On one helix of this toxin, a glutamate stands exposed, offering a negative charge, a side chain that can hydrogen-bond and a stretch of backbone. What should a binder place against it, and against the greasy methionines nearby? The target is ParE1, a toxin from Caulobacter; the binder is a nanobody, a single antibody domain that makes contact mainly through three loops, CDR1 to CDR3. Structures and binding effects alike come from computer models, not from experiments.

Target sequence: MKPYRLSRRAKADLDDIWTYSEQRWGVEQAADYARELQATIEMIAEHPGMGQPDENLRAGYRRCASGSHVVFYRVGVRVEIIRVLHQSMNARAHLG

Starting nanobody: EVQLVESGGGLVQAGGSLRLSCVASGIIISKHLMAWYRQPPGNERDWVATIQGGNTNYADSVKGRFTVSRDNAKNTLYLQMNSLEPEDTATYYCWDERSKIWGQGTLVTVSS

Co-folded model of the target and the binder:
Amino acid sequence: MKPYRLSRRAKADLDDIWTYSEQRWGVEQAADYARELQATIEMIAEHPGMGQPDENLRAGYRRCASGSHVVFYRVGVRVEIIRVLHQSMNARAHLG
Amino acid sequence: EVQLVESGGGLVQAGGSLRLSCVASGIIISKHLMAWYRQPPGNERDWVATIQGGNTNYADSVKGRFTVSRDNAKNTLYLQMNSLEPEDTATYYCWDERSKIWGQGTLVTVSS
């Protein structure tokens, strides 16, 4: 059993990041970037307090940067990864 | 062979500062997720700080007092510890997420 859950949207976010990265920079750089994201997600699951609270975005949400993306999550019985959005994106618009 | 060697620990008065170093060999740490952990006497190992690329994160108990950084030319991870308190007394370990290797630890004792 994994120590965290990926929401359906977060899984799609990760798939889109992979597709974009592979097309732009090739498979080796995409794999390195995906590993960076995965490492951050696993650390969040082990240490849920690692990220910053983001109460202004939504109550109970936290965020943690990884590369050019931001991992949005909340802590319940398990950590739930809500979205993985590019740092340039408007988080409020994409969480709605 | 991948090795991490911590140094810089010692005895310091409360309110003082120390800088810990973790020299890596057998790997290049510049893009790795690296972390500092500490184990207080008689307690479990606790997460202290994480660095990955330009992103750093800290446990609440050390925010504003500790700074993790990396010197890529020296393949070395640092932990600058300021405003030390007796509760910071612990063996400090560096850890590389990619290789799952721990250092041997360096002891920090903060006297009141």

Residues are numbered sequentially along each chain. The glutamate is the target's Glu36. In the starting model, the binder's Gln52 hydrogen-bonds to its backbone and to the target's Thr40. Binder Leu33 and Trp95 rest against target Met43, Asn57 touches target Met50, and Glu97 forms a salt bridge with target Arg35. This design is the first baseline.

Round 1: positions 33 and 57

What happens if CDR1 Leu33 becomes a larger aromatic (L33F) while CDR2 Asn57 becomes a positive charge (N57K)?

Result: the pair is predicted to be deleterious, so the baseline stays. Phe33 keeps Leu33's contacts with target Ala39 and Met43 and adds Glu36. Lys57 still touches Met50, and reaches Cys64 and the backbone of Ala65. Gln52, however, loses its hydrogen bond to Glu36's backbone. One plausible reason is that a charged lysine sits poorly beside apolar Met50.

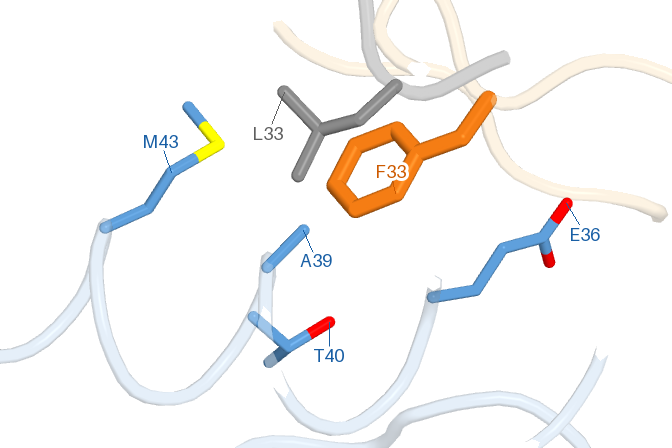
L33F beside target residues Glu36, Ala39, Thr40 and Met43, with the old side chain gray, the new one orange and the target blue. Each close-up shows one of several predicted models, with close polar atoms joined by dashes; the text goes by what most predictions agree on, which may be fewer bonds.

Round 2: positions 50 and 52

Can CDR2 take more bulk, with T50Y beside target Met43 and Met50, and Q52H at the position facing Glu36?

Result: a strongly deleterious effect is predicted, and the baseline is unchanged. Thr50 makes only marginal contact, while Gln52 bonds to Glu36 and Thr40. The model gives no reliable placement for the double mutant, so its new contacts cannot be read. Tyrosine's size at position 50 may be part of the problem.

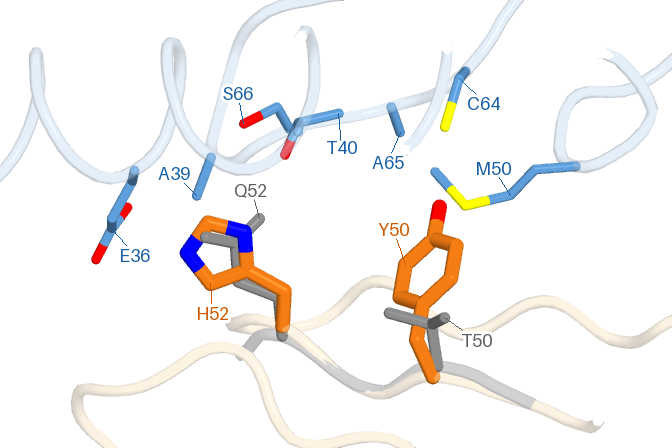
T50Y and Q52H laid onto the earlier design's pose, near target Glu36, Thr40, Met50 and Ala65.

Round 3: positions 33 and 57 again

Suppose Leu33 becomes a flexible, apolar methionine (L33M) and Asn57 a flat aromatic (N57F). Does this site prefer that?

Result: this pair is predicted to be beneficial, and both mutations enter the baseline. Met33 touches the same target residues as Leu33, Ala39 and Met43. Phe57 keeps Met50 and adds Cys64, although neighboring Asn55 loses Ala65. Phenylalanine's broad apolar face probably suits Met50 and Cys64 better than polar asparagine, but the two mutations are not separated.

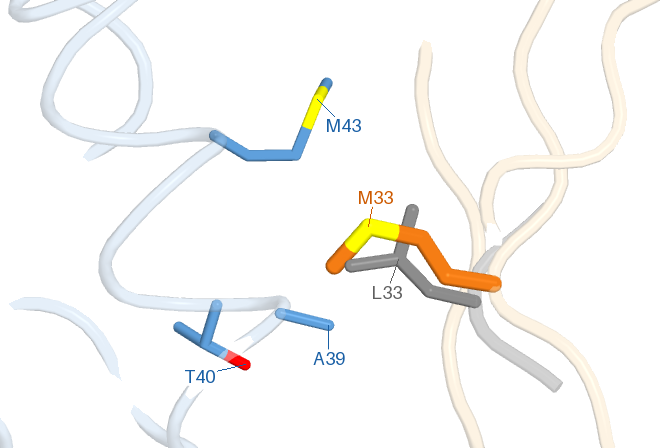
L33M beside target Ala39, Thr40 and Met43.

Round 4: positions 95 and 98

In CDR3, Trp95 covers target Met43, and Arg98 lies near target Arg35, positive facing positive. What do W95Y and R98T do together?

Result: the combination is predicted to be strongly deleterious; the baseline holds. Removing the like charge does not rescue the pair. With no dependable pose, the contacts cannot explain why, though tyrosine offers Met43 a smaller apolar surface than tryptophan.

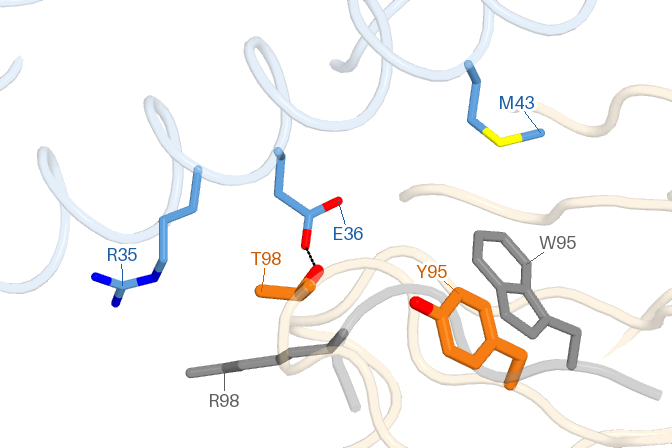
W95Y and R98T near target Arg35, Glu36 and Met43.

Round 5: positions 52 and 57

How much depends on Gln52's side chain and Phe57's ring? Q52P and F57I change both.

Result: predicted binding suffers badly, a strongly deleterious outcome, and neither mutation is kept. Gln52 bonds to Glu36's backbone and to Thr40, and proline's side chain cannot hydrogen-bond. That is a likely contributor, but the model finds no trustworthy pose, and isoleucine changes at the same time.

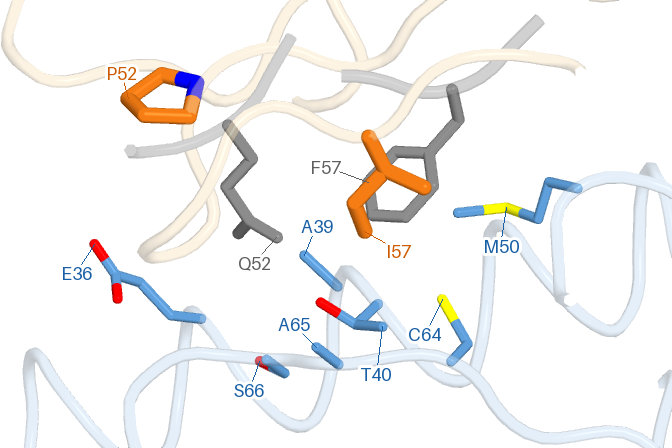
Q52P and F57I near target Glu36, Thr40, Met50, Cys64 and Ala65.

Round 6: positions 50 and 53

CDR2 Gly53 has no steady contact with the target. What if it gains a long positive side chain (G53R), while Thr50 is trimmed to alanine (T50A)?

Result: the change is predicted to be beneficial, and both mutations join the baseline. Arg53 now lies against Glu36 and forms a salt bridge with it. Ala50, like Thr50, only grazes Met43. The pairing of opposite charges is the likeliest source of the gain, although T50A is never tested alone.

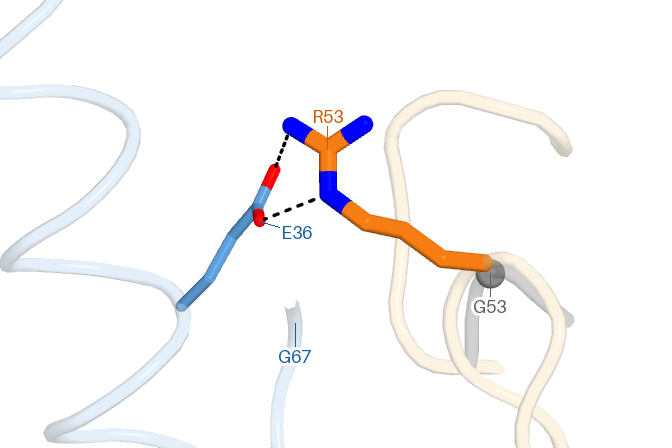
G53R beside target Glu36 and Gly67.

Round 7: positions 57 and 98

Might a negative charge near target Arg35 (R98E) be welcome, if Phe57 also becomes isoleucine (F57I)?

Result: the pair is predicted to be strongly deleterious, and the baseline remains. Glu98 does touch Arg35 and Ala39, and Lys31 gains a salt bridge with target Asp32. But Ile57 loses Cys64, and Trp95 loses Met43. The loss of apolar contact may outweigh the new charge pairing.

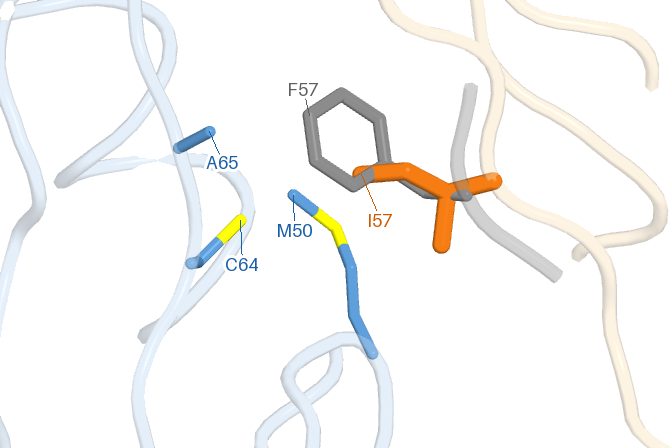
F57I near target Met50, Cys64 and Ala65.

Round 8: positions 52 and 98

What remains if two side chains are cut back, Gln52 to glycine (Q52G) and Arg98 to serine (R98S)?

Result: a deleterious effect is predicted, less severe than in the previous round, and the baseline is retained. Gly52 loses both hydrogen bonds and merely brushes Glu36; Ser98 has no steady contact. Arg53 also gives up its salt bridge, though its backbone now bonds to Glu36. Lost side-chain contacts probably dominate.

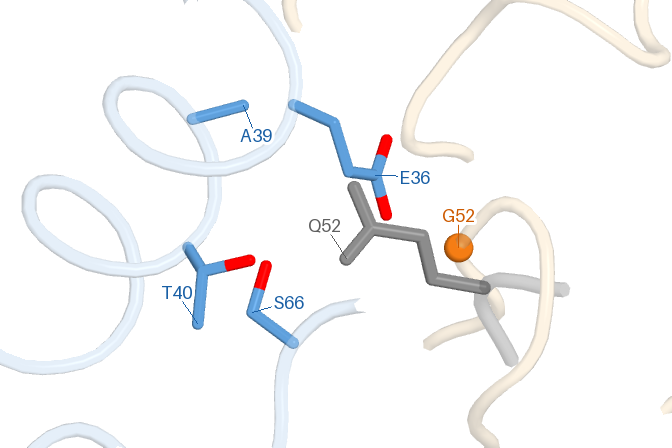
Q52G near target Glu36, Ala39, Thr40 and Ser66.

Round 9: positions 57 and 58

Does F57I fare differently beside a tyrosine that loses only its hydroxyl (Y58F)?

Result: it is again predicted to be strongly deleterious, so nothing carries forward. Ile57 still touches Met50 and Cys64, Phe58 has only a faint contact with Met50, and Met33 even gains Ala39 and Thr40. These contacts do not explain the size of the drop.

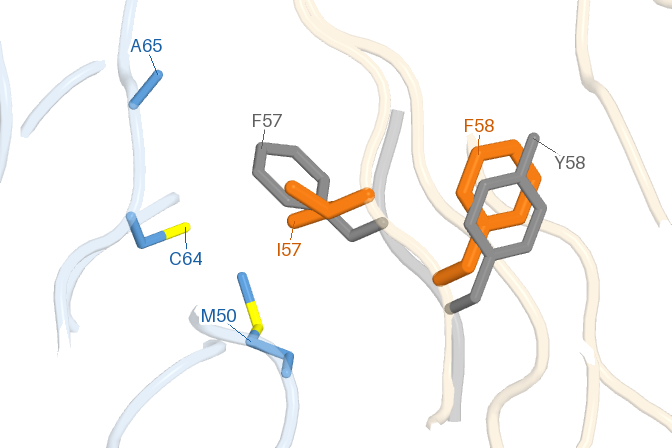
F57I and Y58F near target Met50, Cys64 and Ala65.

Round 10: small residues at 57 and 58

And if both aromatics shrink, with F57S and Y58A?

Result: the model expects a deleterious effect, and the baseline stands. Ser57 keeps Met50 but loses Cys64, while Ala58 loses even the slight touch Tyr58 makes on target Gly49. Small side chains probably cover this apolar patch too thinly, despite new Met33 contacts with Ala39 and Thr40.

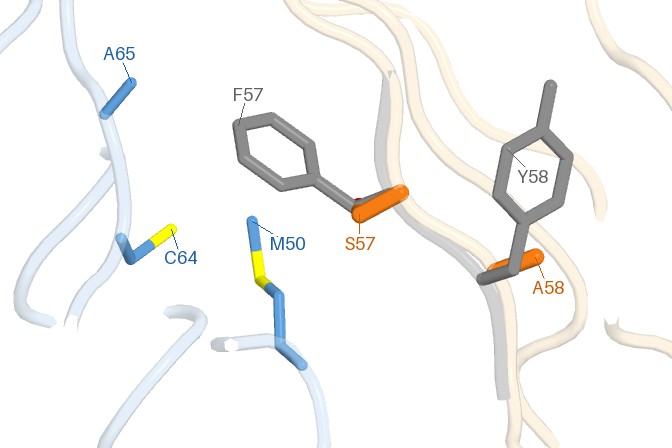
F57S and Y58A near target Met50, Cys64 and Ala65.

Round 11: positions 50 and 58

Ala50 and Tyr58 each touch the target only lightly. Does that make them free to change, to proline (A50P) and tryptophan (Y58W)?

Result: no; together they are predicted to be strongly deleterious, and the baseline is kept. No reliable pose emerges, so contacts offer no account. Proline restricts the backbone, which may disturb the loop.

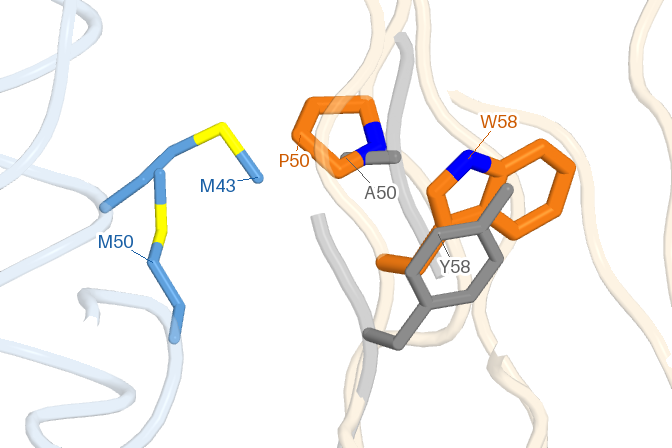
A50P and Y58W near target Met43 and Met50.

Round 12: positions 52 and 98 again

Gln52 can be shortened yet stay polar (Q52N), and Arg98 can lose its charge yet stay long (R98Q). What does the interface make of that?

Result: the pair is predicted to be beneficial and becomes part of the baseline. Asn52 keeps its bond to Thr40, exchanges the one to Glu36's backbone for one to Ala65's backbone, and touches Ser66. Gln98 still lies on Arg35 and adds Ala39. Lys31 gains a salt bridge with Asp32, though Trp95 loses Met43. Keeping polar reach while removing the Arg98–Arg35 repulsion may help; the shares are unknown.

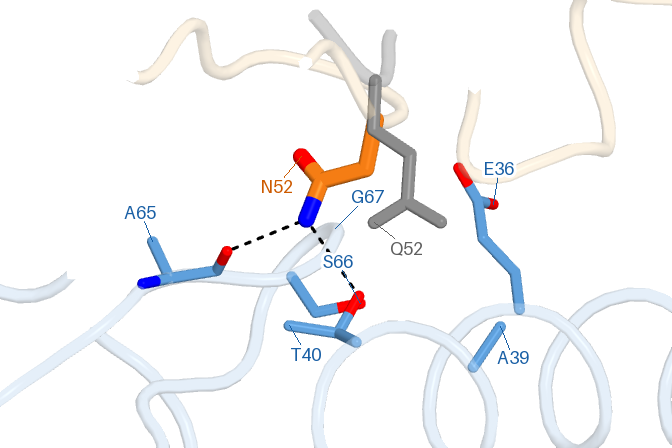
Q52N near target Glu36, Thr40, Ala65, Ser66 and Gly67.

Round 13: positions 35 and 53

Arg53 now touches target Tyr33, Glu36 and Gly67. Can an aromatic do its job (R53F), with Ala35 becoming serine (A35S)?

Result: a strongly deleterious effect is predicted, and the baseline does not move. Phe53 keeps those three neighbors and adds Ser66, but it cannot form the salt bridge with Glu36. That lost charge pairing is a reasonable suspect, though A35S may also contribute.

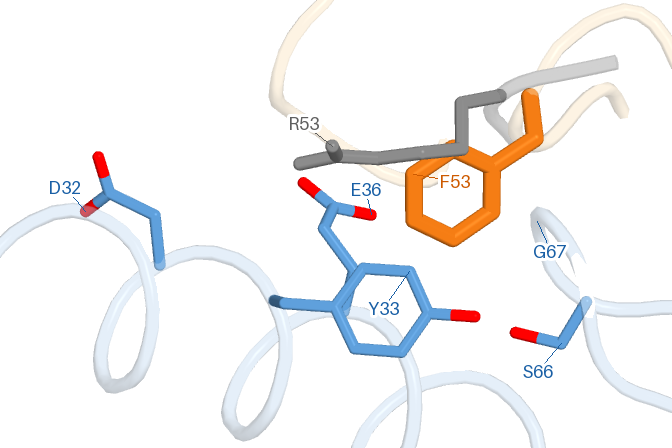
R53F near target Asp32, Tyr33, Glu36, Ser66 and Gly67.

Round 14: positions 31 and 35

What if Lys31, paired with target Asp32, becomes apolar (K31L), and small Ala35, near Met43, becomes bulky (A35F)?

Result: together they are predicted to be strongly deleterious, leaving the baseline as it is. The model cannot place this variant reliably. Leucine has no charge to offer Asp32, and that may be one cost.

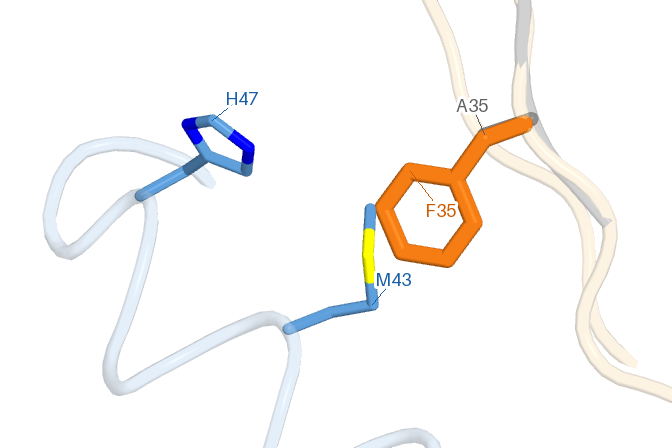
A35F laid onto the earlier design's pose, near target Met43 and His47.

Round 15: positions 30 and 97

Glu97 sits near target Glu42, negative beside negative. Does E97L relieve this, when S30D adds a negative charge in CDR1?

Result: the outcome is predicted to be deleterious, and the baseline survives. Leu97 keeps Ala39 and Met43, but Asn52 and Arg53 lose their packing against Glu36. An extra acid near this acidic helix may be unwelcome; the contacts do not settle which mutation matters.

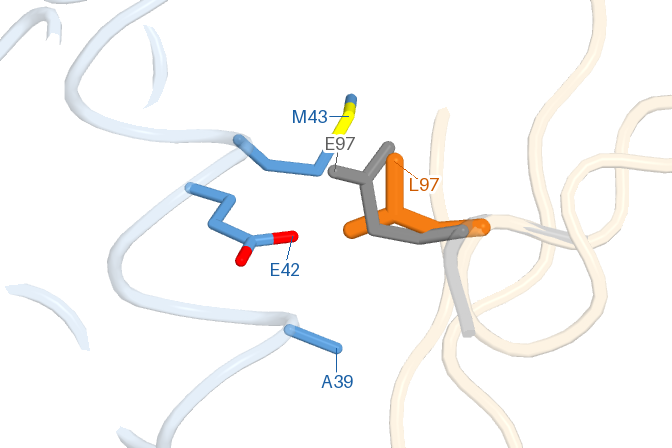
E97L near target Ala39, Glu42 and Met43.

Round 16: positions 32 and 55

Could a greasier Asn55 (N55L), along with H32Y in CDR1, strengthen the contact with the target's strand?

Result: strongly deleterious, the model predicts, and the baseline persists. Leu55 touches Ala65 and adds Ser66. Yet Lys31 loses its salt bridge with Asp32, and Asn52 loses its bond to Ala65's backbone. Those polar losses probably outweigh the added apolar contact.

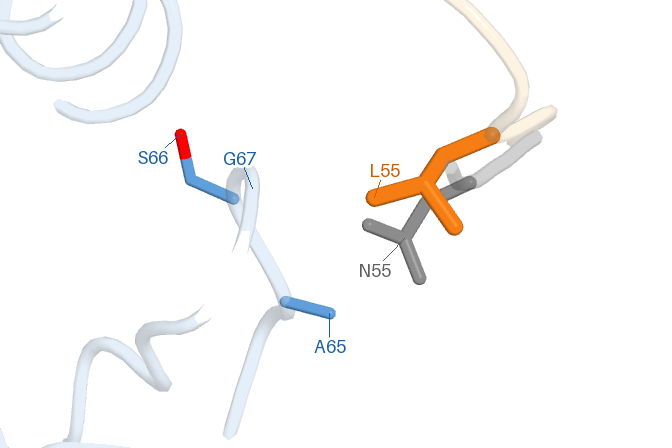
N55L near target Ala65, Ser66 and Gly67.

Round 17: positions 32 and 52

Does position 52 need its polar group, or would an aromatic serve (N52F), with His32 becoming asparagine (H32N)?

Result: this pair is predicted to be strongly deleterious and is not adopted. Asn52 bonds to Thr40 and Ala65's backbone, which a phenylalanine side chain cannot do. That loss is a likely factor, but there is no dependable pose to check.

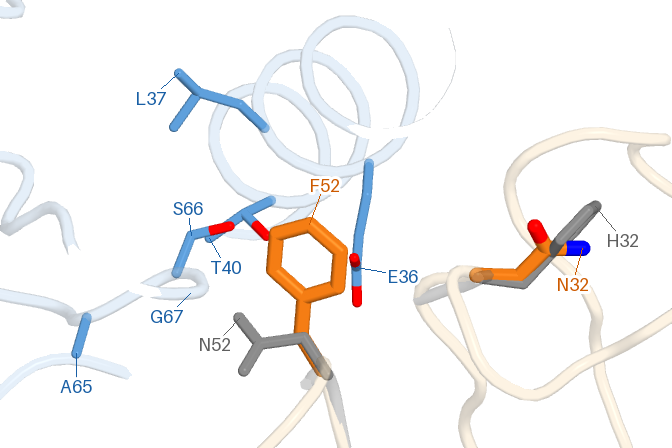
H32N and N52F laid onto the earlier design's pose, near target Glu36, Thr40, Ala65 and Ser66.

The best design

The overall best is the baseline set in round 12, carrying L33M, T50A, Q52N, G53R, N57F and R98Q. It is predicted to bind far better than the start.

Final nanobody: EVQLVESGGGLVQAGGSLRLSCVASGIIISKHMMAWYRQPPGNERDWVAAINRGNTFYADSVKGRFTVSRDNAKNTLYLQMNSLEPEDTATYYCWDEQSKIWGQGTLVTVSS

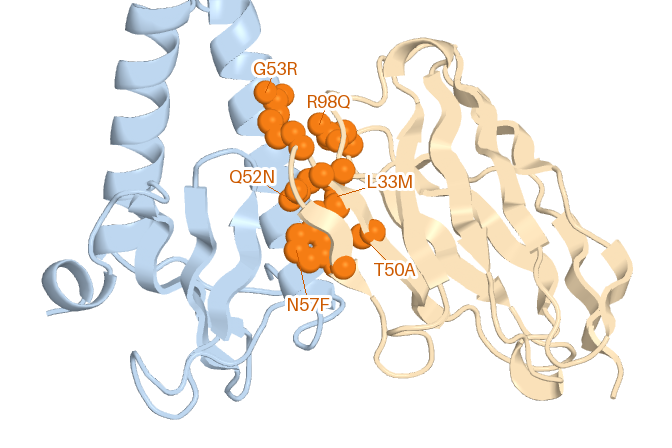
The whole final complex, target pale blue and binder pale orange, with side chains that differ from the start as orange spheres.

What this target wants from a binder

The predictions favor matching charge to the acidic helix: arginine at 53 for Glu36, and lysine at 31 for Asp32. Position 52 favors a modest polar side chain, asparagine above all, that bonds to Thr40 and the strand's backbone; histidine, proline, glycine and phenylalanine all appear in losing pairs. Position 57 favors phenylalanine over Met50 and Cys64, while lysine, serine and isoleucine fare worse in every pair tried. Methionine suits 33, and glutamine suits 98, where it reaches Arg35 without repelling it.

The predictions also advise caution at 35, 50 and 58: light contact there does not mean freedom to change, and bulk or proline at 50 coincides with large losses. Keeping Trp95, Glu97, His32 and Asn55 is the safer course. Because mutations come in pairs, these are leanings, not proofs for single residues.